The nanobody in this run covered a mostly helical surface of an isochorismatase-like domain-containing protein, along with the neighboring loops. The structures and binding effects described here were all computed, and only experiments could confirm them.

Target sequence: MNKGLIVLDVQYGLTSLRDVTVPIAKIQSVITIFEKMNWPIVFTKHLDQVNEESSLYYEKSANLEIVVDTGEHPILEKSKPSAFSNTELKKWLLDHQIEHVFIVGFNMEYCCLFTAINAEHEGFKVTLIEDAAGTVNTAETYEMKGLDIQDFIGSILNWSGCIEVLYMNEFKEQYT

Starting nanobody: EVQLVESGGGLVQAGGSLRLSCVASGIIDDLYFMAWYRQPPGNERDWVATIIRDRTNSADSVKGRFTVSRDNAKNTLYLQMNSLEPEDTATYYCWDAFEEIWGQGTLVTVSS

Predicted starting complex, target first:
Amino acid sequence: MNKGLIVLDVQYGLTSLRDVTVPIAKIQSVITIFEKMNWPIVFTKHLDQVNEESSLYYEKSANLEIVVDTGEHPILEKSKPSAFSNTELKKWLLDHQIEHVFIVGFNMEYCCLFTAINAEHEGFKVTLIEDAAGTVNTAETYEMKGLDIQDFIGSILNWSGCIEVLYMNEFKEQYT
Amino acid sequence: EVQLVESGGGLVQAGGSLRLSCVASGIIDDLYFMAWYRQPPGNERDWVATIIRDRTNSADSVKGRFTVSRDNAKNTLYLQMNSLEPEDTATYYCWDAFEEIWGQGTLVTVSS
């Protein structure tokens, strides 16, 4: 089954807001594995066109920069949570004959969630690598005391039976 | 095997400065995904600062006072701590997030 990686919104405007050292290192490890296996990789870059208070507002150019090495891999821009809002994504996936999409990046409960659901709806097999999907939001962001965002979103997706949710070590064991 | 060894801790008066070092040995990953954490006495380990490739970020409590840097020729990560406050008293740990390895820690005590 042909595999492709979508690396979502690993941008300075997000990564500068919180300690994201661990998910970033995991994201880089997944990228390195995909490059070693010669499996296709695409990055996304989120730009907010409307909210001037957004850390990713399109005029805040330094904030928009991707903080991991993108190499020669394509970068697709988007302004909505799902990366499929850029029609070039599905075209790229089909052009590379990708059947199985792997998702990493930020934020797990937003762009990762919406993109994973969209990819499944489009007929792809979908795996979210949970510890390589981070968030800069907290329980306080959502006014939900005690919320563990990653655990909650990972549980919902895993319980669906439609989206595979793996830790990095499970990904390595199962697919490499 | 990769090992991280911190040094440079000690006793310093409030308003003073210290530079911590974290020397990596063994298989080196270019120290691209490194962080400093600290554990105040009787408390949990808190994030201090991170260096990801060429970019740095730090906790609000130390922003403008602490600077993380890397010298790849010496396989060393640094934490320059200025304008130290008694609340900065902690054991400081170096973390290599790619290798998932902690150092042993170095104690910093800031007296008033």

Numbering runs sequentially along each chain, not by an antibody scheme. Every substitution was made in the binder, and each round was compared with the reference, the best design up to then.

## Round 1: L31R+I52V+F98I

In the starting binder, CDR1 Leu31 had no steady contact, CDR2 Ile52 lay against target Ile24, and CDR3 Phe98 rested on target Ser29. L31R+I52V+F98I likely disfavored complex formation and was dropped. Arg31 found no partner, Val52 kept target Ile24, and Ile98 moved to target Ala25, while binder Ala97 lost target Thr21. No single substitution could be blamed from this round.

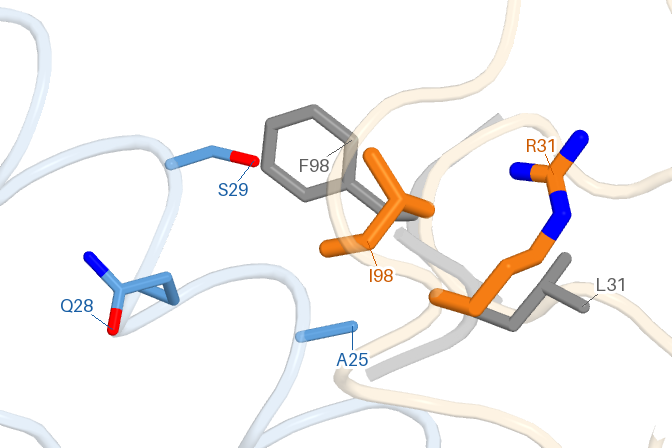
F98I and L31R with target Ala25, Gln28 and Ser29, showing old side chains in gray, new ones in orange and target residues in blue. Only one of the repeated predictions is pictured each time, with dashes for its possible hydrogen bonds; only those that persist from model to model count as bonds in the text.

## Round 2: R55K

Binder Arg55, in CDR2, leaned on target Tyr12 and formed a salt bridge with target Glu65. The computed verdict on R55K was roughly neutral for binding, and the reference stood. Lysine kept both contacts, presumably because it also offers a long aliphatic stem with a positive tip.

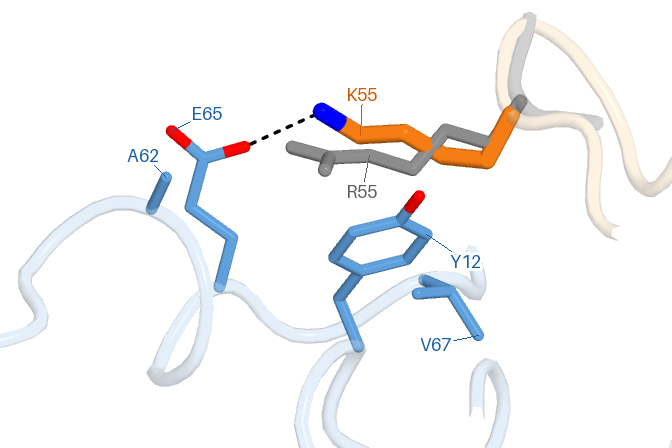
R55K with target Tyr12, Ala62, Glu65 and Val67.

## Round 3: F98I

This round changed only binder Phe98, the ring on target Ser29. Predicted binding under F98I improved, and the variant became the reference. Ile98 settled against target Ala25 and Gln28. Binder Phe33 gained target Val68, and binder Trp95 replaced Ala97 in packing on target Thr21. A compact, branched side chain probably fitted the helix better than the ring. This also suggested that the setback in round 1 came from L31R, I52V or the way the substitutions combined.

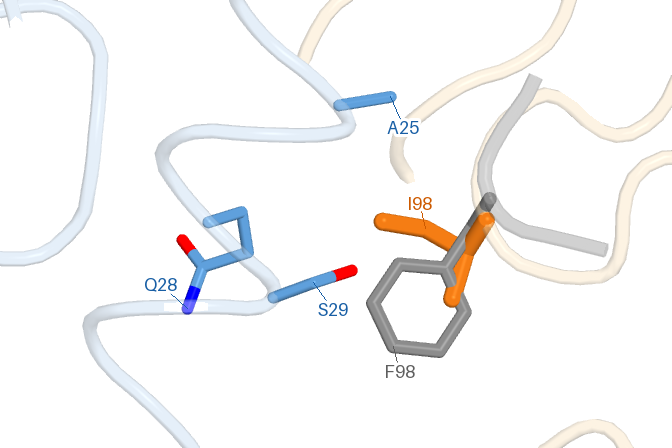
F98I with target Ala25, Gln28 and Ser29.

## Round 4: S58Y

Binder Ser58, in CDR2, had no lasting contact with the target. The modelled interaction suffered with S58Y, so serine stayed. Tyr58 made no steady contact either. Binder Phe33 shifted from target Gln28 and Val68 to Thr21 and Ala25, binder Arg53 lost target Val68, and binder Asn57 gained a hydrogen bond to the target's Thr15 backbone. Any harm seemed indirect.

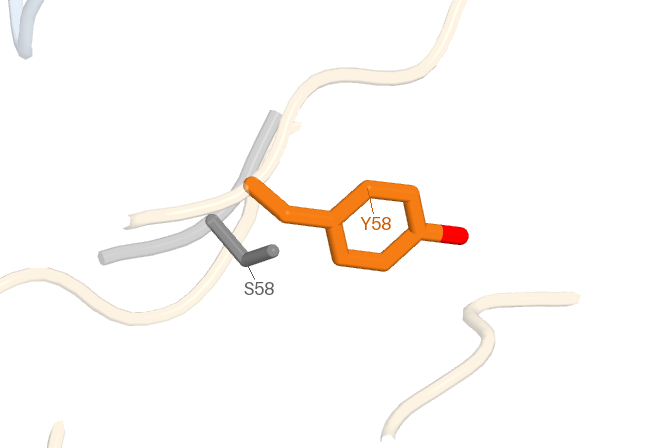
S58Y, with no target residue close enough to draw.

## Round 5: E100S

Binder Glu100, in CDR3, formed a salt bridge with target Lys26. E100S likely worked against complex formation and was discarded. Ser100 held on to nothing, binder Tyr37 lost its hydrogen bond to target Asp19, and binder Phe33 shifted as in round 4. A new hydrogen bond from binder Trp47 to target Thr21 did not compensate. Losing the charge pair was the most plausible cause.

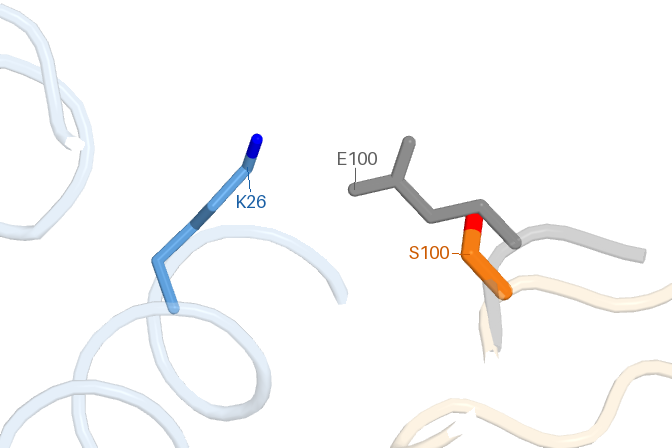
E100S with target Lys26.

## Round 6: T50W+R53Y+A97Q

In the binder's CDR2, Thr50 hydrogen-bonded to and packed against target Thr21, and Arg53 lay on target Val68 and Asp69. Binder Ala97 only grazed target Thr21 and Ala25. T50W+R53Y+A97Q was predicted to be strongly destabilizing for binding and was rejected. The variant could not be placed on the target with confidence. Crowding around target Thr21 by two larger side chains was one possible, untested explanation.

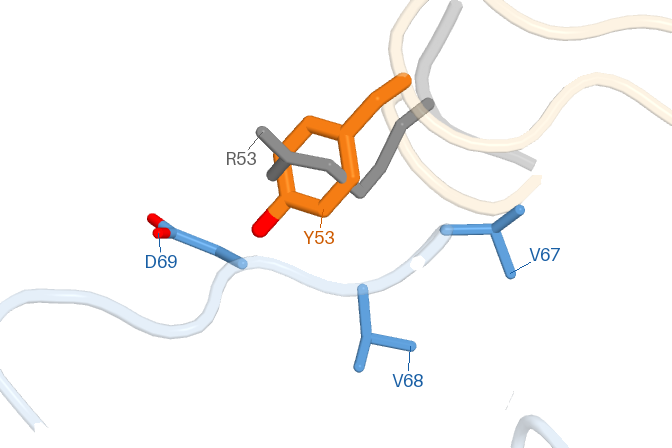
R53Y with target Val67, Val68 and Asp69.

## Round 7: I52N+N57S+E100R

Binder Ile52 sat on target Ile24 and Val67, binder Asn57 hydrogen-bonded to the backbone of target Ser16 and Arg18, and binder Glu100 paired with target Lys26. Predicted binding under I52N+N57S+E100R was severely impaired, and the reference held.

The nanobody adopted a different pose. Asn52 hydrogen-bonded to target Thr15, Ser57 touched target Thr21, and Arg100 reached target Glu65, Ile66 and Thr70. Putting a polar group on a hydrophobic patch and reversing the charge facing target Lys26 could each have undermined the original pose.

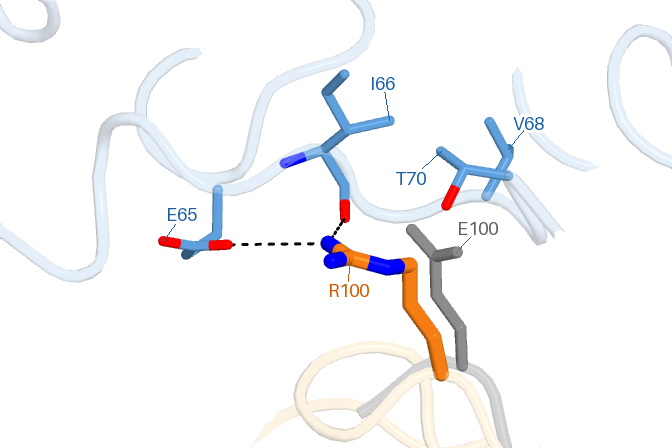
E100R with target Glu65, Ile66, Val68 and Thr70, the old binder laid onto the new pose.

## Round 8: F33I+I52Y+A97V

Binder Phe33, in CDR1, covered target Ile24, Gln28 and Val68. Binder Ile52 touched target Ile24 and Val67, and binder Ala97 brushed target Thr21 and Ala25. The modelled interaction suffered badly with F33I+I52Y+A97V, which was set aside. No reliable pose emerged. Tyr52 or Val97 may have been too bulky, but neither was tried alone.

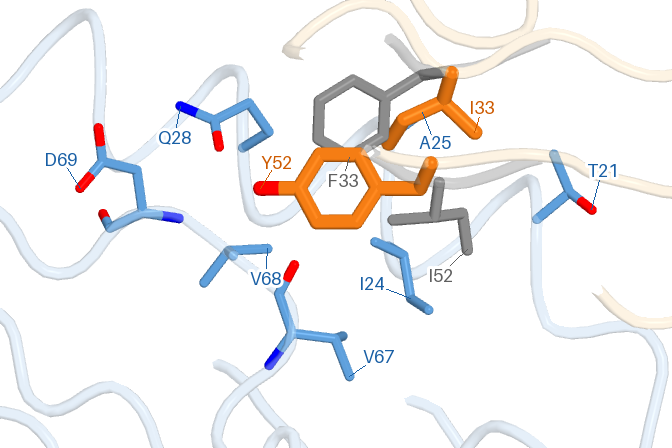
F33I and I52Y with target Thr21, Ile24, Ala25, Gln28, Val67, Val68 and Asp69, the variant laid onto the earlier design's pose.

## Round 9: F33V

Here binder Phe33, spanning target Ile24, Gln28 and Val68, was changed alone. F33V likely favored complex formation, and it became the reference. Val33 nestled against target Ile24 and Ala25. Its neighbor Tyr32 now packed on target Gln28 and hydrogen-bonded to the target's Asp69 backbone, while binder Asn57 gained a bond to the target's Thr15 backbone. Removing the ring may have let CDR1 settle more closely.

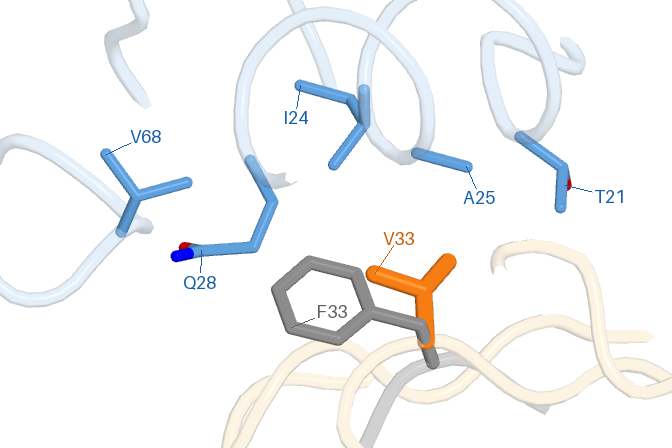
F33V with target Thr21, Ile24, Ala25, Gln28 and Val68.

## Round 10: A35T

Binder Ala35, in CDR1, made only glancing contact with target Thr21. The computed verdict on A35T was strongly destabilizing, so alanine was retained. Thr35 did form a hydrogen bond with target Thr21, so the contacts did not explain the loss. There may have been too little room for a branched side chain.

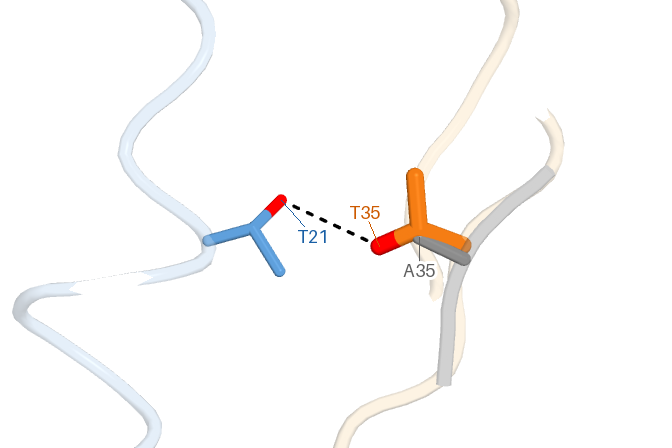
A35T with target Thr21.

## Round 11: T50S+T56S+E100D

Binder Thr50 hydrogen-bonded to target Thr21, binder Thr56 skimmed target Tyr12, and binder Glu100 paired with target Lys26. Predicted binding under T50S+T56S+E100D was impaired, and none of the three was kept. Ser50 preserved its contacts, but Ser56 and Asp100 had no steady partners, and binder Asn57 lost its bond to target Thr15. Aspartate was probably too short to reach the lysine, although its share of the loss was not isolated.

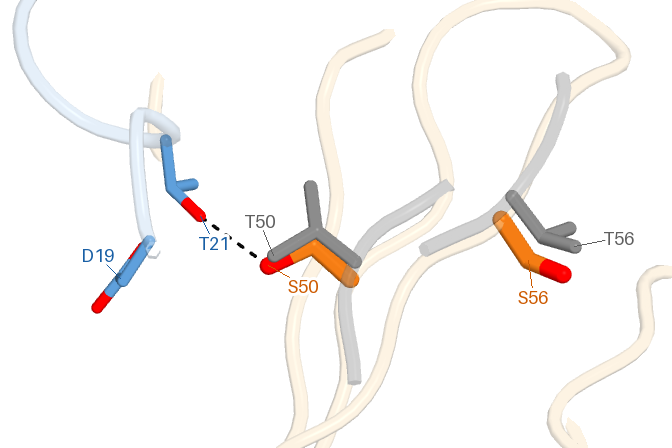
T50S and T56S with target Asp19 and Thr21.

## Round 12: T56A

Binder Thr56, in CDR2, was at the very edge of target Tyr12. The modelled interaction was essentially unaffected by T56A, and the reference stayed. Ala56 made the same faint contact, suggesting that the threonine side chain contributed little.

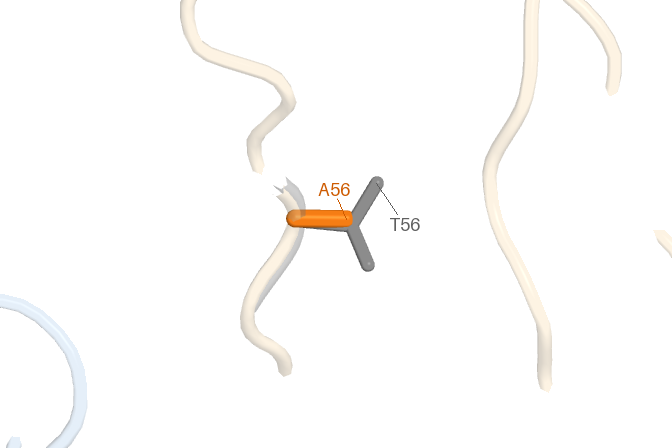
T56A, with no target residue close enough to draw.

## Round 13: I52V+R55F+N57S

Binder Ile52 packed on target Ile24 and Val67. Binder Arg55 lay on target Tyr12 and Val67 and paired with Glu65, while binder Asn57 touched target Ser16 and hydrogen-bonded to the backbone of Thr15 and Arg18. I52V+R55F+N57S likely favored complex formation, and all three were carried forward.

Val52 kept both partners, Phe55 packed against target Tyr12, Glu65 and Val67, and Ser57 retained only target Ser16. New hydrogen bonds linked binder Arg53 to the target's Val67 backbone and the binder's Thr56 backbone to target Tyr12. Aromatic packing and these bonds may have outweighed the lost polar contacts, but the credit belonged to the set.

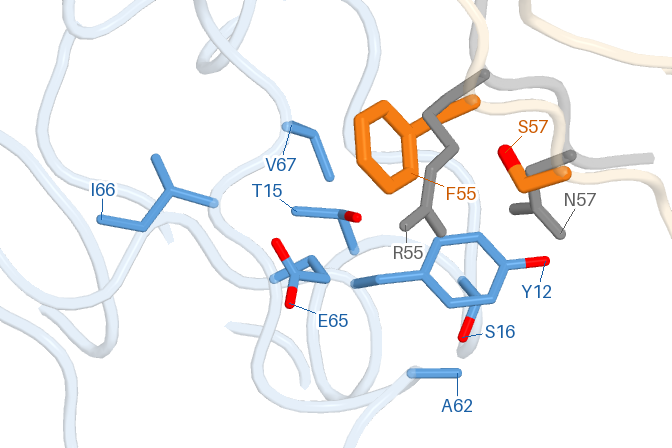
R55F and N57S with target Tyr12, Thr15, Ser16, Glu65, Ile66 and Val67.

## Round 14: F55L+S57P+W95P

Binder Phe55 covered target Tyr12, Glu65 and Val67, binder Ser57 touched target Ser16, and CDR3 Trp95 lay on target Thr21 and Val22. F55L+S57P+W95P was predicted to destabilize binding greatly and was rejected. Leu55 kept only target Val67, Pro57 stayed on target Ser16, and Pro95 lost steady contact. Binder Val52, Thr56 and Ile98 also lost partners, despite minor gains elsewhere. Removing two aromatic rings probably cost packing, and the prolines may have distorted the backbone.

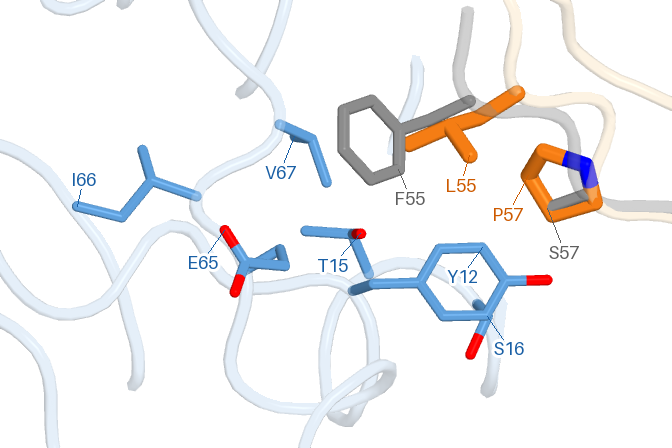
F55L and S57P with target Tyr12, Thr15, Ser16, Glu65, Ile66 and Val67.

## Round 15: T56A

Binder Thr56 now hydrogen-bonded to target Tyr12 through its backbone. Predicted binding under T56A was about preserved, and the reference kept its threonine. Ala56 made the same bond, as expected for a contact that needs no side chain.

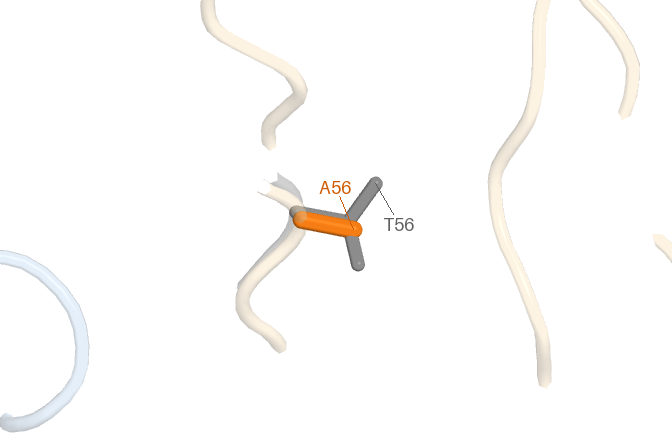
T56A, with no target residue near enough to be shown.

## The resulting design

The best design overall came from round 13 and carried F33V+I52V+R55F+N57S+F98I. It was predicted to bind far better than the start, with a confidently modelled interface.

Final sequence: EVQLVESGGGLVQAGGSLRLSCVASGIIDDLYVMAWYRQPPGNERDWVATIVRDFTSSADSVKGRFTVSRDNAKNTLYLQMNSLEPEDTATYYCWDAIEEIWGQGTLVTVSS

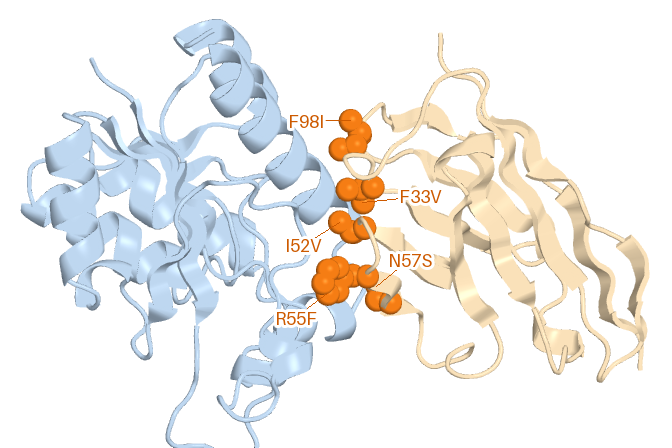
The whole final complex, with the target pale blue, the binder pale orange and side chains that differ from the start as orange spheres.

## What this target wants

The predictions favored compact hydrophobic side chains against the target helix bearing Ile24, Ala25 and Gln28. Binder Val33 and Ile98 each beat phenylalanine on their own. Around target Thr21, the favored design kept a small hydroxyl at binder position 50, alanine at 35 and tryptophan at 95. Binder Tyr37 and Trp47 held target Asp19, and Glu100 supplied the charge and reach to pair with target Lys26.

Along target Tyr12 and the Glu65 to Asp69 loop, the predictions favored binder Val52, Phe55 and Ser57 as a group, with Arg53 bonding to the target backbone. Position 56 tolerated alanine.

They argued against threonine at 35, tyrosine at 58 and removing the acid at 100. With less certainty, since these came in combinations, they also disfavored polar or aromatic residues at 52, more bulk at 50 or 97, aspartate or arginine at 100, and proline at 57 or 95.